# Fitting a nanobody to a diamine N-acetyltransferase

How does a binder hold a surface where greasy side chains, charged groups and exposed backbone lie side by side? Burying carbon is usually favorable, but each polar group stripped of water needs a new partner. That is the problem at this site on a diamine N-acetyltransferase from Eubacteriales, where helices meet the C-terminal strand.

The target sequence: MITEGDINIRTIEERDLKVIYEFNSQKTRGNYQEFQFESFRKLQLEYEKDGFCSSEFQILNVEKKEDQTIGLLYLSFYRQGIVRIGLVLSSDNCNKGNGTVVLNLIVKYIFENYPIVRIEADTDVENIIAQKVLQKAGFLREGTLRKYRYHHGTYHDSYIYSIIK

The starting nanobody: QVQLQESGGGLVQAGGSLRLSCAASGNIDSLGKMGWYRQAPGKEREFVAAIFATGLTLYADSVKGRFTISRDNAKNTVYLQMNSLKPEDTAVYYCASGSGEYWGQGTQVTVSS

Modelled complex:
Amino acid sequence: MITEGDINIRTIEERDLKVIYEFNSQKTRGNYQEFQFESFRKLQLEYEKDGFCSSEFQILNVEKKEDQTIGLLYLSFYRQGIVRIGLVLSSDNCNKGNGTVVLNLIVKYIFENYPIVRIEADTDVENIIAQKVLQKAGFLREGTLRKYRYHHGTYHDSYIYSIIK
Amino acid sequence: QVQLQESGGGLVQAGGSLRLSCAASGNIDSLGKMGWYRQAPGKEREFVAAIFATGLTLYADSVKGRFTISRDNAKNTVYLQMNSLKPEDTAVYYCASGSGEYWGQGTQVTVSS
């Protein structure tokens, strides 16, 4: 478990699976992310493989106070020296400074504990709130990924951001 | 556009202390992550310390416990307090902002035995 203020980041436990299932909703995914149905049973089976904590991929619980899940972090170790991250916060915890704290905490964790020099994130070009959060957390916009994500009936462009050790 | 100016370098005996300052100007709203790097003659530039907008800090293993990074947002200034200096700390020290987008000109630190 890693902590800053009242924010904790930790591994997924079996008790969290219901909350993760509920986070896969159109409301929580919002206007800028893909949404597809996923069964709770499939989620359980994937969890049984490696607890969402493998060498290539991690899902982490973001909680405020003990056991109050406010979001999820996704870490993809897809290339040597590089991690791609995603962050989902519940609507009640968006735009309240939580995103910047979570991003700085996970960036510090990754740089301290892995041979990683570069952390990446992308967000929809229309998602101004997420863009501001990334900038405030110290990420630099590096470019546009054209037609990068399909959601809401069409392909959307993303901005690619990075932070370097 | 941000401009960075380092100060506080100099000559000091081993075991001594120095405090480096990095004054930021220009578009100060881009001050997210700030950092210190150093380059000794004939060596590659290496990471020393960073401070995030949230106040979280990160240190190279070689300086942990001896160096402290801090920031004064009202003055747009980042500091590096260097204690228990060793001859191997001799280098040009550079301040950087963001993910290395802006760099200062550097300040020389020389630690004599």
């Amino acid at each position: 478990m890693i902590t800053e203020g009242d924010i904790n980041i930790r591994t997924i436990e079996e008790r969290d699976l219901k909350v993760i299932y509920e986070f896969n909703s159109q409301k929580t995914r919002g206007n800028y992310q893909e949404f597809q149905f996923e069964s709770f049973r499939k989620l359980q089976l994937e969890y049984e493989k490696d607890g969402f904590c493998s060498s290539e991929f991690q899902i982490l619980n973001v909680e405020k106070k003990e056991d109050q899940t406010i979001g999820l972090l996704y870490l993809s170790f897809y290339r040597q020296g590089i991690v791609r991250i995603g962050l989902v916060l519940s609507s009640d915890n968006c735009n309240k400074g939580n995103g910047t704290v979570v991003l700085n905490l996970i960036v510090k964790y990754i740089f301290e504990n892995y041979p990683i020099v570069r952390i990446e994130a992308d967000t929809d070009v229309e998602n101004i709130i997420a863009q501001k959060v990334l900038q405030k957390a110290g990420f630099l916009r590096e470019g546009t990924l054209r037609k990068y994500r399909y959601h809401h009936g069409t392909y959307h462009d993303s901005y690619i951001y990075s932070i370097i050790k | 556009q941000v401009q960075l100016q380092e100060s506080g370098g100099g000559l000091v005996q081993a075991g001594g202390s120095l405090r480096l300052s990095c004054a930021a100007s220009g578009n100060i709203d881009s001050l997210g992550k700030m950092g210190w790097y150093r380059q000794a003659p004939g060596k590659e530039r290496e990471f020393v310390a960073a401070i995030f907008a949230t106040g979280l800090t990160l240190y190279a293993d070689s300086v942990k416990g001896r160096f402290t990074i801090s920031r004064d947002n009202a003055k747009n200034t980042v500091y590096l307090q260097m204690n228990s200096l060793k001859p191997e700390d001799t280098a040009v020290y550079y301040c950087a902002s963001g993910s290395g987008e802006y760099w200062g000109q550097g300040t020389q630190v020389t630690v004599s035995s």

Numbering runs sequentially along each chain and follows no antibody scheme. Every structure and every effect on binding here is computed, and none is measured.

At the start, the nanobody's CDR2 loop lies along the target helix running from Thr100 to Glu112, while CDR1 and CDR3 reach the strand carrying target Ile163 and Ile164. All mutations are in the nanobody. Each mutant is made from, and compared with, the best design so far, which we call the reference.

1. What Thr57Gln+Ser99Phe does to predicted binding is reduce it sharply. In the reference, the backbone of binder Thr57 hydrogen-bonds to target Lys108, and binder Ser99 bonds to the target backbone at Gly138, Ser162 and Ile164. The mutant cannot be placed reliably. Trading a small hydroxyl for a bulky ring is a plausible cause, though the two mutations are not separated.

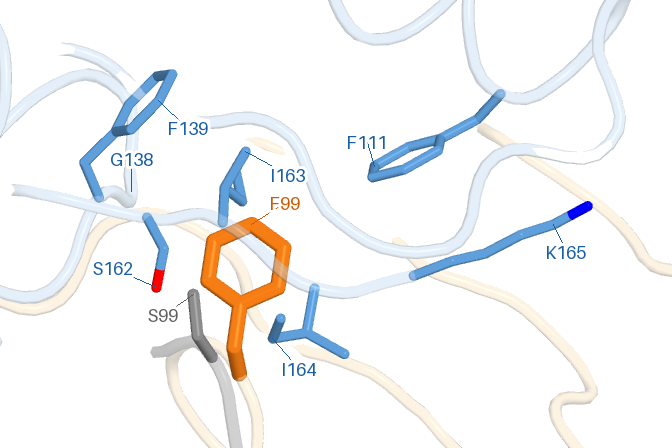
Ser99Phe laid onto the reference pose near target Gly138, Ser162 and Ile164, with the old side chain gray, the new one orange and target residues blue. In every panel, a dashed line is a polar contact in that particular model; the text follows the consensus of the predictions, so the two can differ.

2. The predicted grip of Lys33Arg on the target loosens. Lysine and arginine both rest against target Ile163 and hydrogen-bond to the backbone of Ile164. The charge is also the same, and the contacts do not explain the loss.

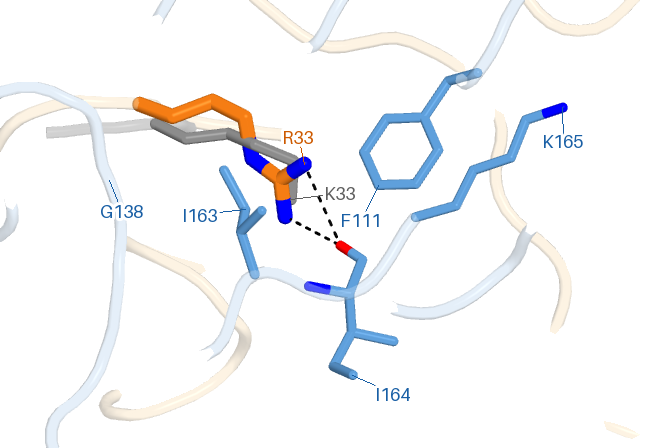
Lys33Arg beside target Ile163, Ile164 and Lys165.

3. In Phe52Val, the modelled interaction is greatly weakened. The phenylalanine ring in CDR2 lies against Asn104 and Val107 of the target helix, and with valine no dependable binding mode emerges. Valine is hydrophobic too, so the ring's reach and flat face probably matter.

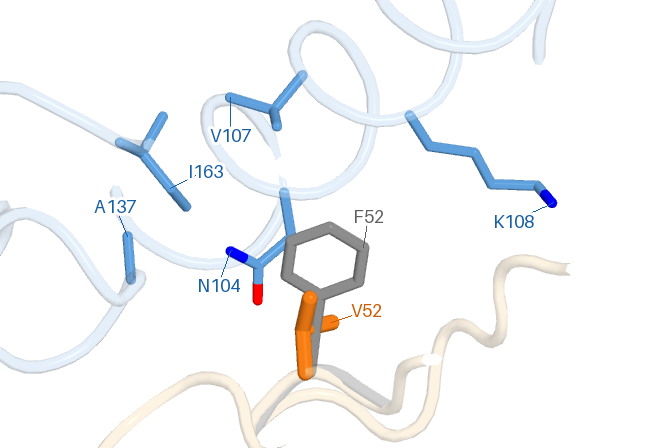
Phe52Val laid onto the reference pose near target Asn104 and Val107.

4. What Leu56Met does to computed binding is essentially nothing, so the reference stays. Leucine in CDR2 touches target Glu4, Asn104, Leu105 and Lys108. Methionine keeps all but Lys108, while binder Ser99 stops pressing against target Ile164. Another nonpolar side chain of similar size seems acceptable here.

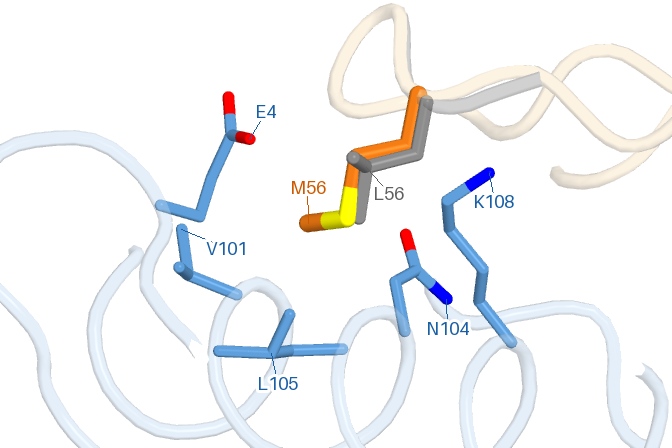
Leu56Met among target Glu4, Asn104, Leu105 and Lys108.

5. The expected grip of Asp29Asn+Thr54Ser+Ser99Glu loosens drastically. In the reference, binder Asp29 only grazes target Gln135, whereas binder Thr54 sits against target Thr100, Val101 and Asn104 and hydrogen-bonds to the last. The mutant has no reliable placement. Glutamate may suit the target backbone poorly because it cannot donate hydrogen bonds as serine does, but any of the three mutations could contribute.

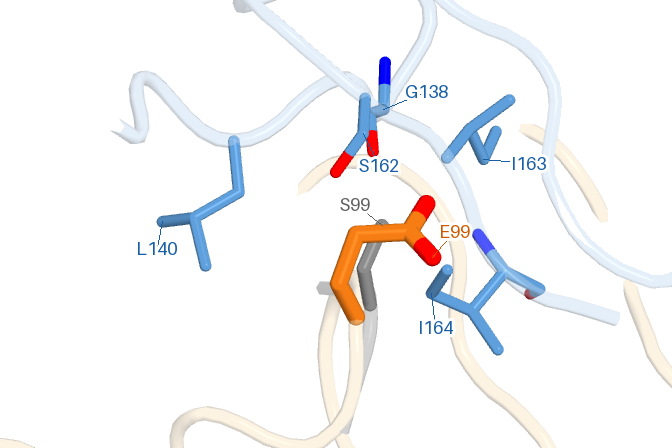
Ser99Glu laid onto the reference pose near target Gly138, Ser162 and Ile164.

6. In Thr54Ser alone, the predicted interaction is severely weakened, and the complex becomes uncertain. Serine keeps a hydroxyl that could bond to target Asn104 but lacks threonine's methyl group, which may fill space against the helix or orient that hydroxyl. This mutation would be enough to account for the previous result.

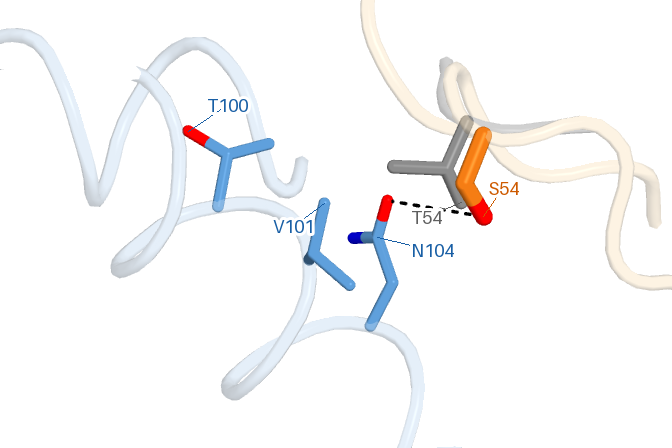
Thr54Ser beside target Thr100, Val101 and Asn104.

7. What Leu56Ser does to modelled binding is cut it steeply. Leucine's contacts, including target Leu105 and Lys108, give way to an arrangement too uncertain to read. Since methionine is tolerated, serine is probably too small and polar to cover this patch.

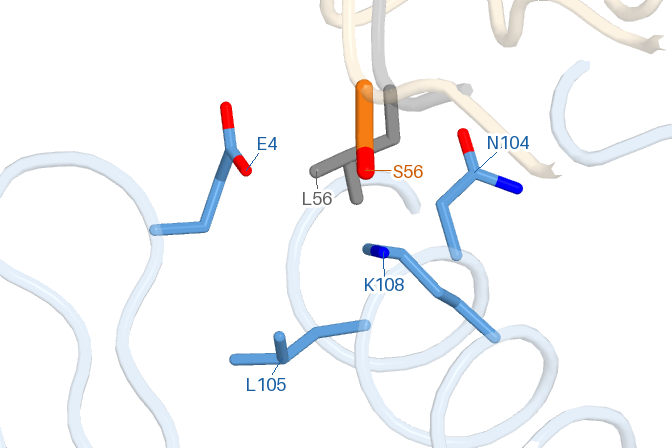
Leu56Ser among target Glu4, Asn104, Leu105 and Lys108.

8. The computed grip of Ser99Leu loosens greatly. Serine's hydrogen bonds to the target backbone have no trustworthy counterpart in the mutant, whose position is unresolved. This time the mutation stands alone. Together with the phenylalanine and glutamate mutants, it suggests that this CDR3 position needs a small hydrogen-bonding side chain.

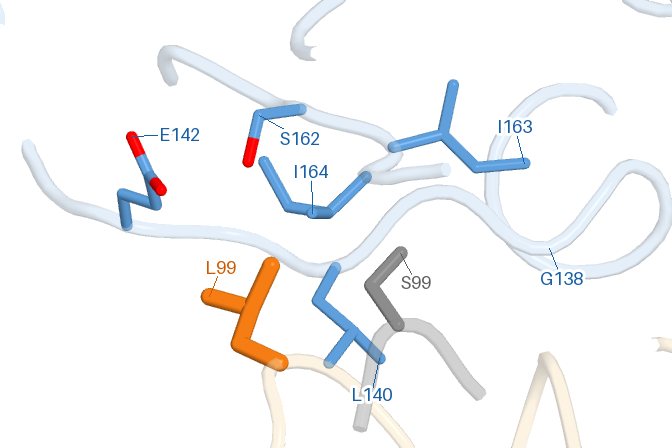
Ser99Leu laid onto the reference pose near target Gly138, Ser162 and Ile164.

9. In Leu31Ile+Leu56Ile, the predicted interaction is strengthened, and this mutant becomes the reference. Binder position 31 makes no lasting target contact before or after, and Ile56 meets the same target residues as leucine. Binder Thr54 even loses its packing against target Asn104, and binder Ser99 its bond to target Ser162. The contacts do not explain the gain, and neither mutation can claim it alone.

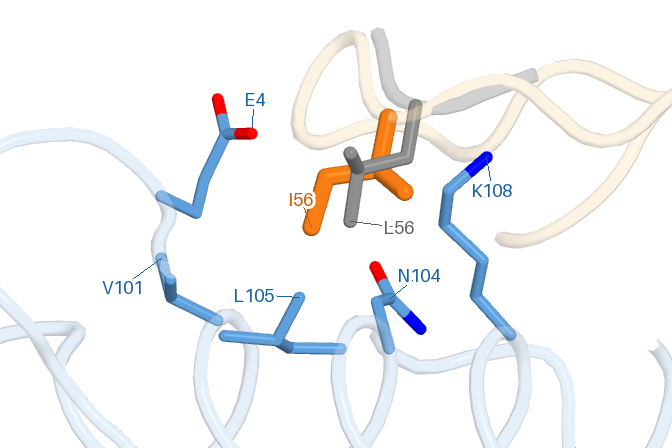
Leu56Ile among target Glu4, Asn104, Leu105 and Lys108.

10. The modelled grip of Gly32Gln+Lys33Tyr+Thr57Trp tightens, and all three mutations are carried forward. Where glycine only skims target Gln135 through Gly138, glutamine leans on Lys136. Tyrosine keeps lysine's contact with target Ile163 but loses the bond to Ile164, and tryptophan retains the backbone bond to target Lys108. Binder Phe52 now also reaches target Ala137 and Ile163, while binder Thr54 withdraws from target Thr100 and Val101. Better burial of the Phe52 ring may help, though no single mutation is isolated.

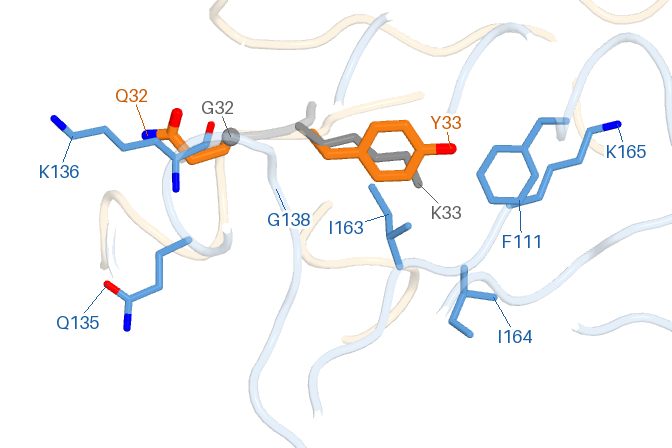
Gly32Gln+Lys33Tyr near target Lys136, Ile163 and Ile164.

11. What Asp29Asn+Ile56Lys+Leu58Asn does to expected binding is reduce it heavily, leaving no credible complex. In the reference, binder Asp29 is peripheral, Ile56 covers the patch around target Leu105, and binder Leu58 lies against target Phe111 and Glu112. Making two nonpolar contacts polar, with a new positive charge near target Lys108, is the likely cost.

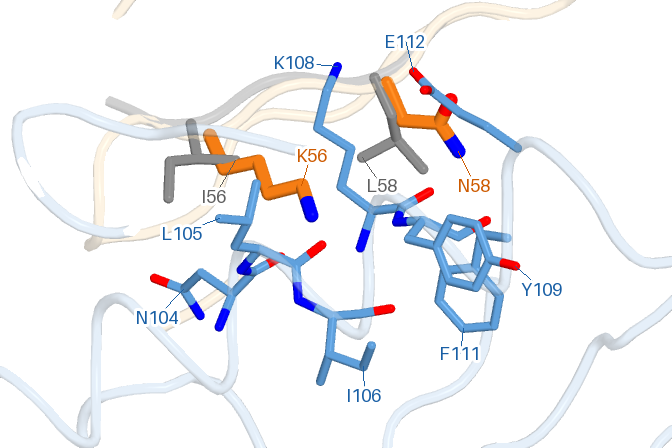
Ile56Lys+Leu58Asn laid onto the reference pose near target Leu105, Lys108, Phe111 and Glu112.

12. The predicted grip of Asp29Asn+Thr54Arg+Ile56Val loosens sharply, and its position on the target is unsettled. Arginine puts a long charged chain where threonine bonds to target Asn104, and valine offers the neighboring patch less carbon than isoleucine. Either could hurt, and Asp29Asn cannot be cleared, since it has not appeared alone.

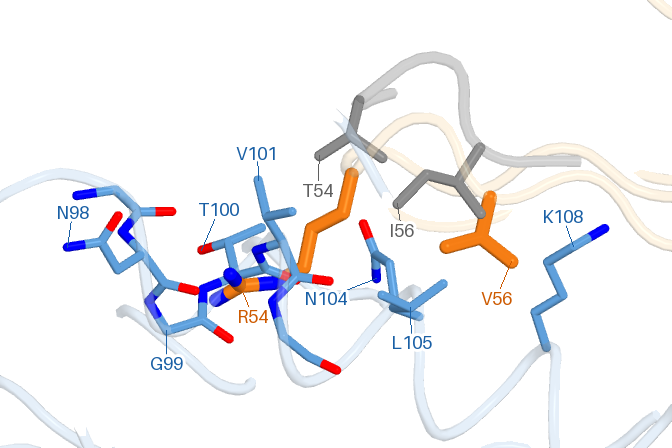
Thr54Arg+Ile56Val laid onto the reference pose near target Thr100, Val101, Asn104 and Leu105.

13. In Phe52Tyr+Thr54Phe+Trp57Tyr, the computed interaction is greatly weakened, with no reliable new contacts to inspect. Binder position 57 bonds to target Lys108 through its backbone, which tyrosine could also do. The likelier problems are a hydroxyl added near target Val107, Ala137 and Ile163, and a ring replacing the hydrogen-bond partner of target Asn104.

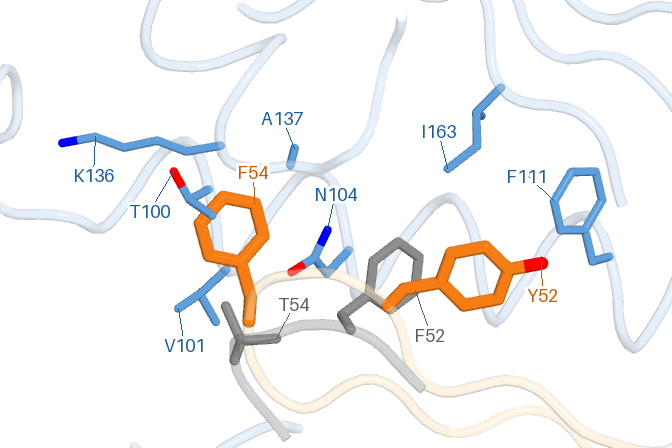
Phe52Tyr+Thr54Phe laid onto the reference pose near target Asn104, Ala137 and Ile163.

14. What Phe52Tyr+Ile56Leu does to predicted binding is lower it drastically, again without a dependable placement. Leucine already fits the helix patch in the starting design, so suspicion falls on tyrosine. Its hydroxyl may be crowded or left without a partner among target Val107, Ala137 and Ile163, although this pair does not prove it.

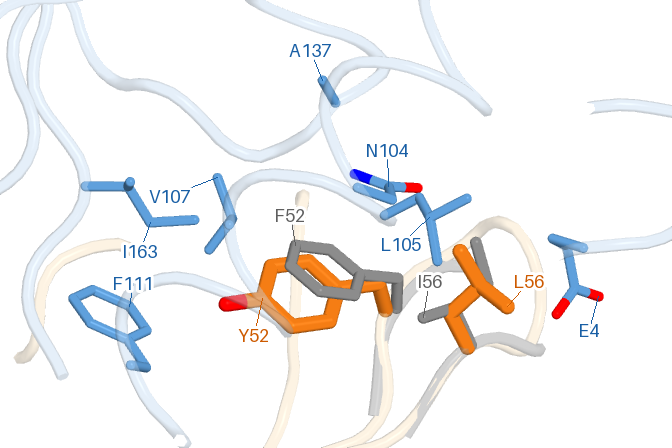
Phe52Tyr+Ile56Leu laid onto the reference pose near target Leu105, Val107, Ala137 and Ile163.

15. The modelled grip of Gly98Asn loosens. Glycine in CDR3 merely brushes target Leu140, whereas asparagine rests against it, so more contact is not always better. A polar amide may be a poor neighbor for leucine, or the loop may need glycine's flexibility.

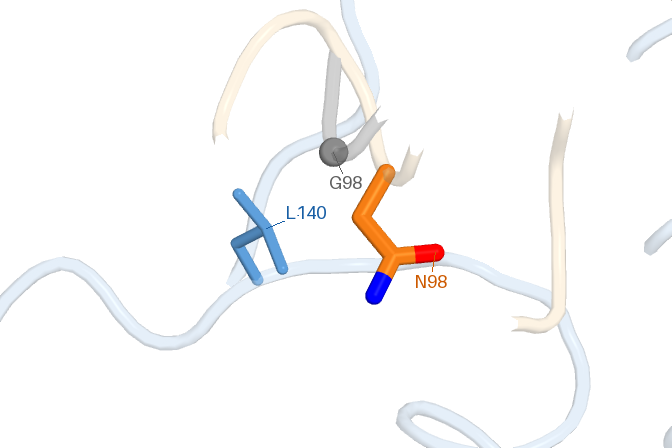
Gly98Asn beside target Leu140.

16. In Phe52Asn, the expected interaction is severely weakened. The ring spans target Asn104, Val107, Ala137 and Ile163, and without it no convincing complex forms. As with valine and tyrosine, the simplest reading is that this spot favors a large, wholly nonpolar side chain.

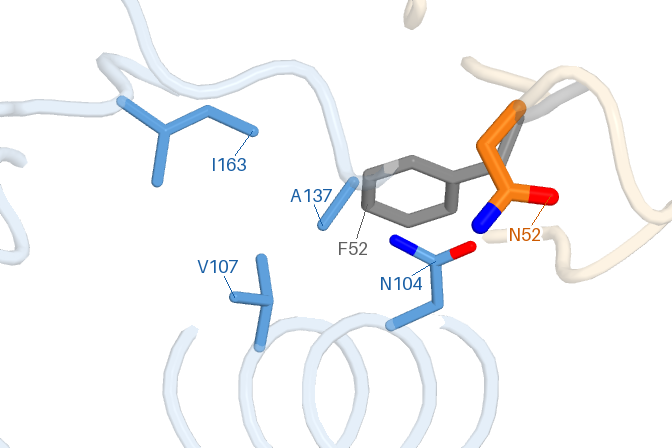
Phe52Asn laid onto the reference pose among target Asn104, Val107, Ala137 and Ile163.

17. What Trp57Thr does to predicted binding is improve it, and the restored threonine is kept. The backbone bond to target Lys108 persists. Elsewhere, binder Tyr33 gains a hydrogen bond to the backbone of target Ile164, while target Glu112 gains a bond to the backbone of binder Tyr59 and a salt bridge with binder Lys64. The smaller residue may let the nanobody settle more snugly. The gain in mutant 10 therefore probably comes from Gly32Gln, Lys33Tyr or both.

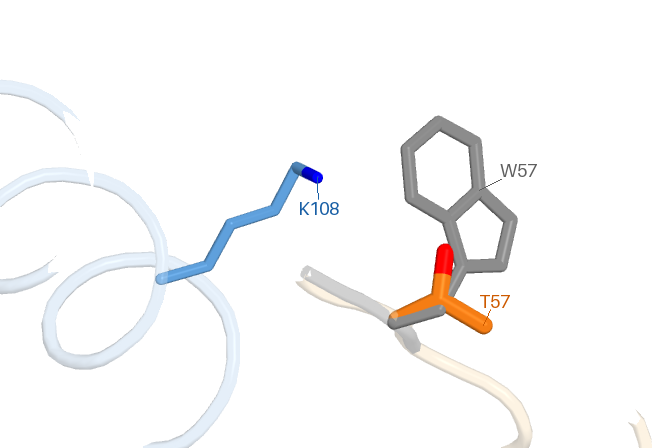
Trp57Thr beside target Lys108.

This last mutant is the best design overall. It differs from the start by Leu31Ile+Gly32Gln+Lys33Tyr+Leu56Ile, its predicted binding is far better, and its interface is modelled with confidence.

The final nanobody: QVQLQESGGGLVQAGGSLRLSCAASGNIDSIQYMGWYRQAPGKEREFVAAIFATGITLYADSVKGRFTISRDNAKNTVYLQMNSLKPEDTAVYYCASGSGEYWGQGTQVTVSS

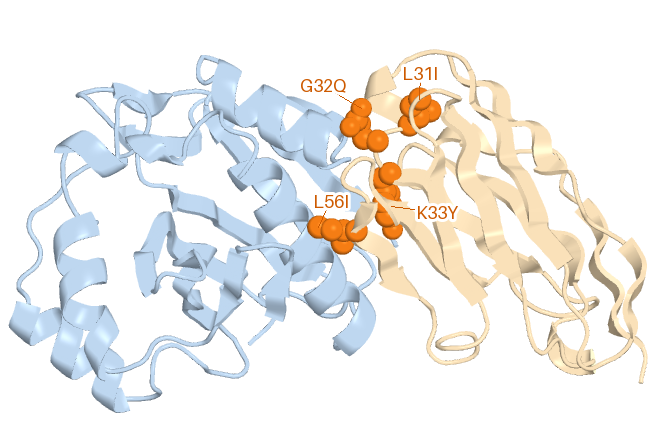
The whole final complex, with the target pale blue, the binder pale orange and the side chains that differ from the start as orange spheres.

So what does this target want? The predictions favor a nonpolar core in CDR2: phenylalanine at 52 bridging the target's helices and strand, isoleucine or a similarly sized hydrophobic residue at 56, and leucine at 58 against target Phe111. They also favor two small hydroxyl residues, threonine at 54 for target Asn104 and serine at 99 for the backbone of target Ile164.

Around that core, the favored design sets Gln32 against target Lys136 and Tyr33 against target Ile163, keeps threonine at 57 and glycine at 98, and carries Ile31, whose role is unclear. Its framework takes part too, with Tyr37 and Phe47 against target Lys165 and Lys64 paired with target Glu112. The predictions argue against shrinking the core or making it polar, against even trimming the methyl group at 54, and against extra bulk at 57, 98 or 99.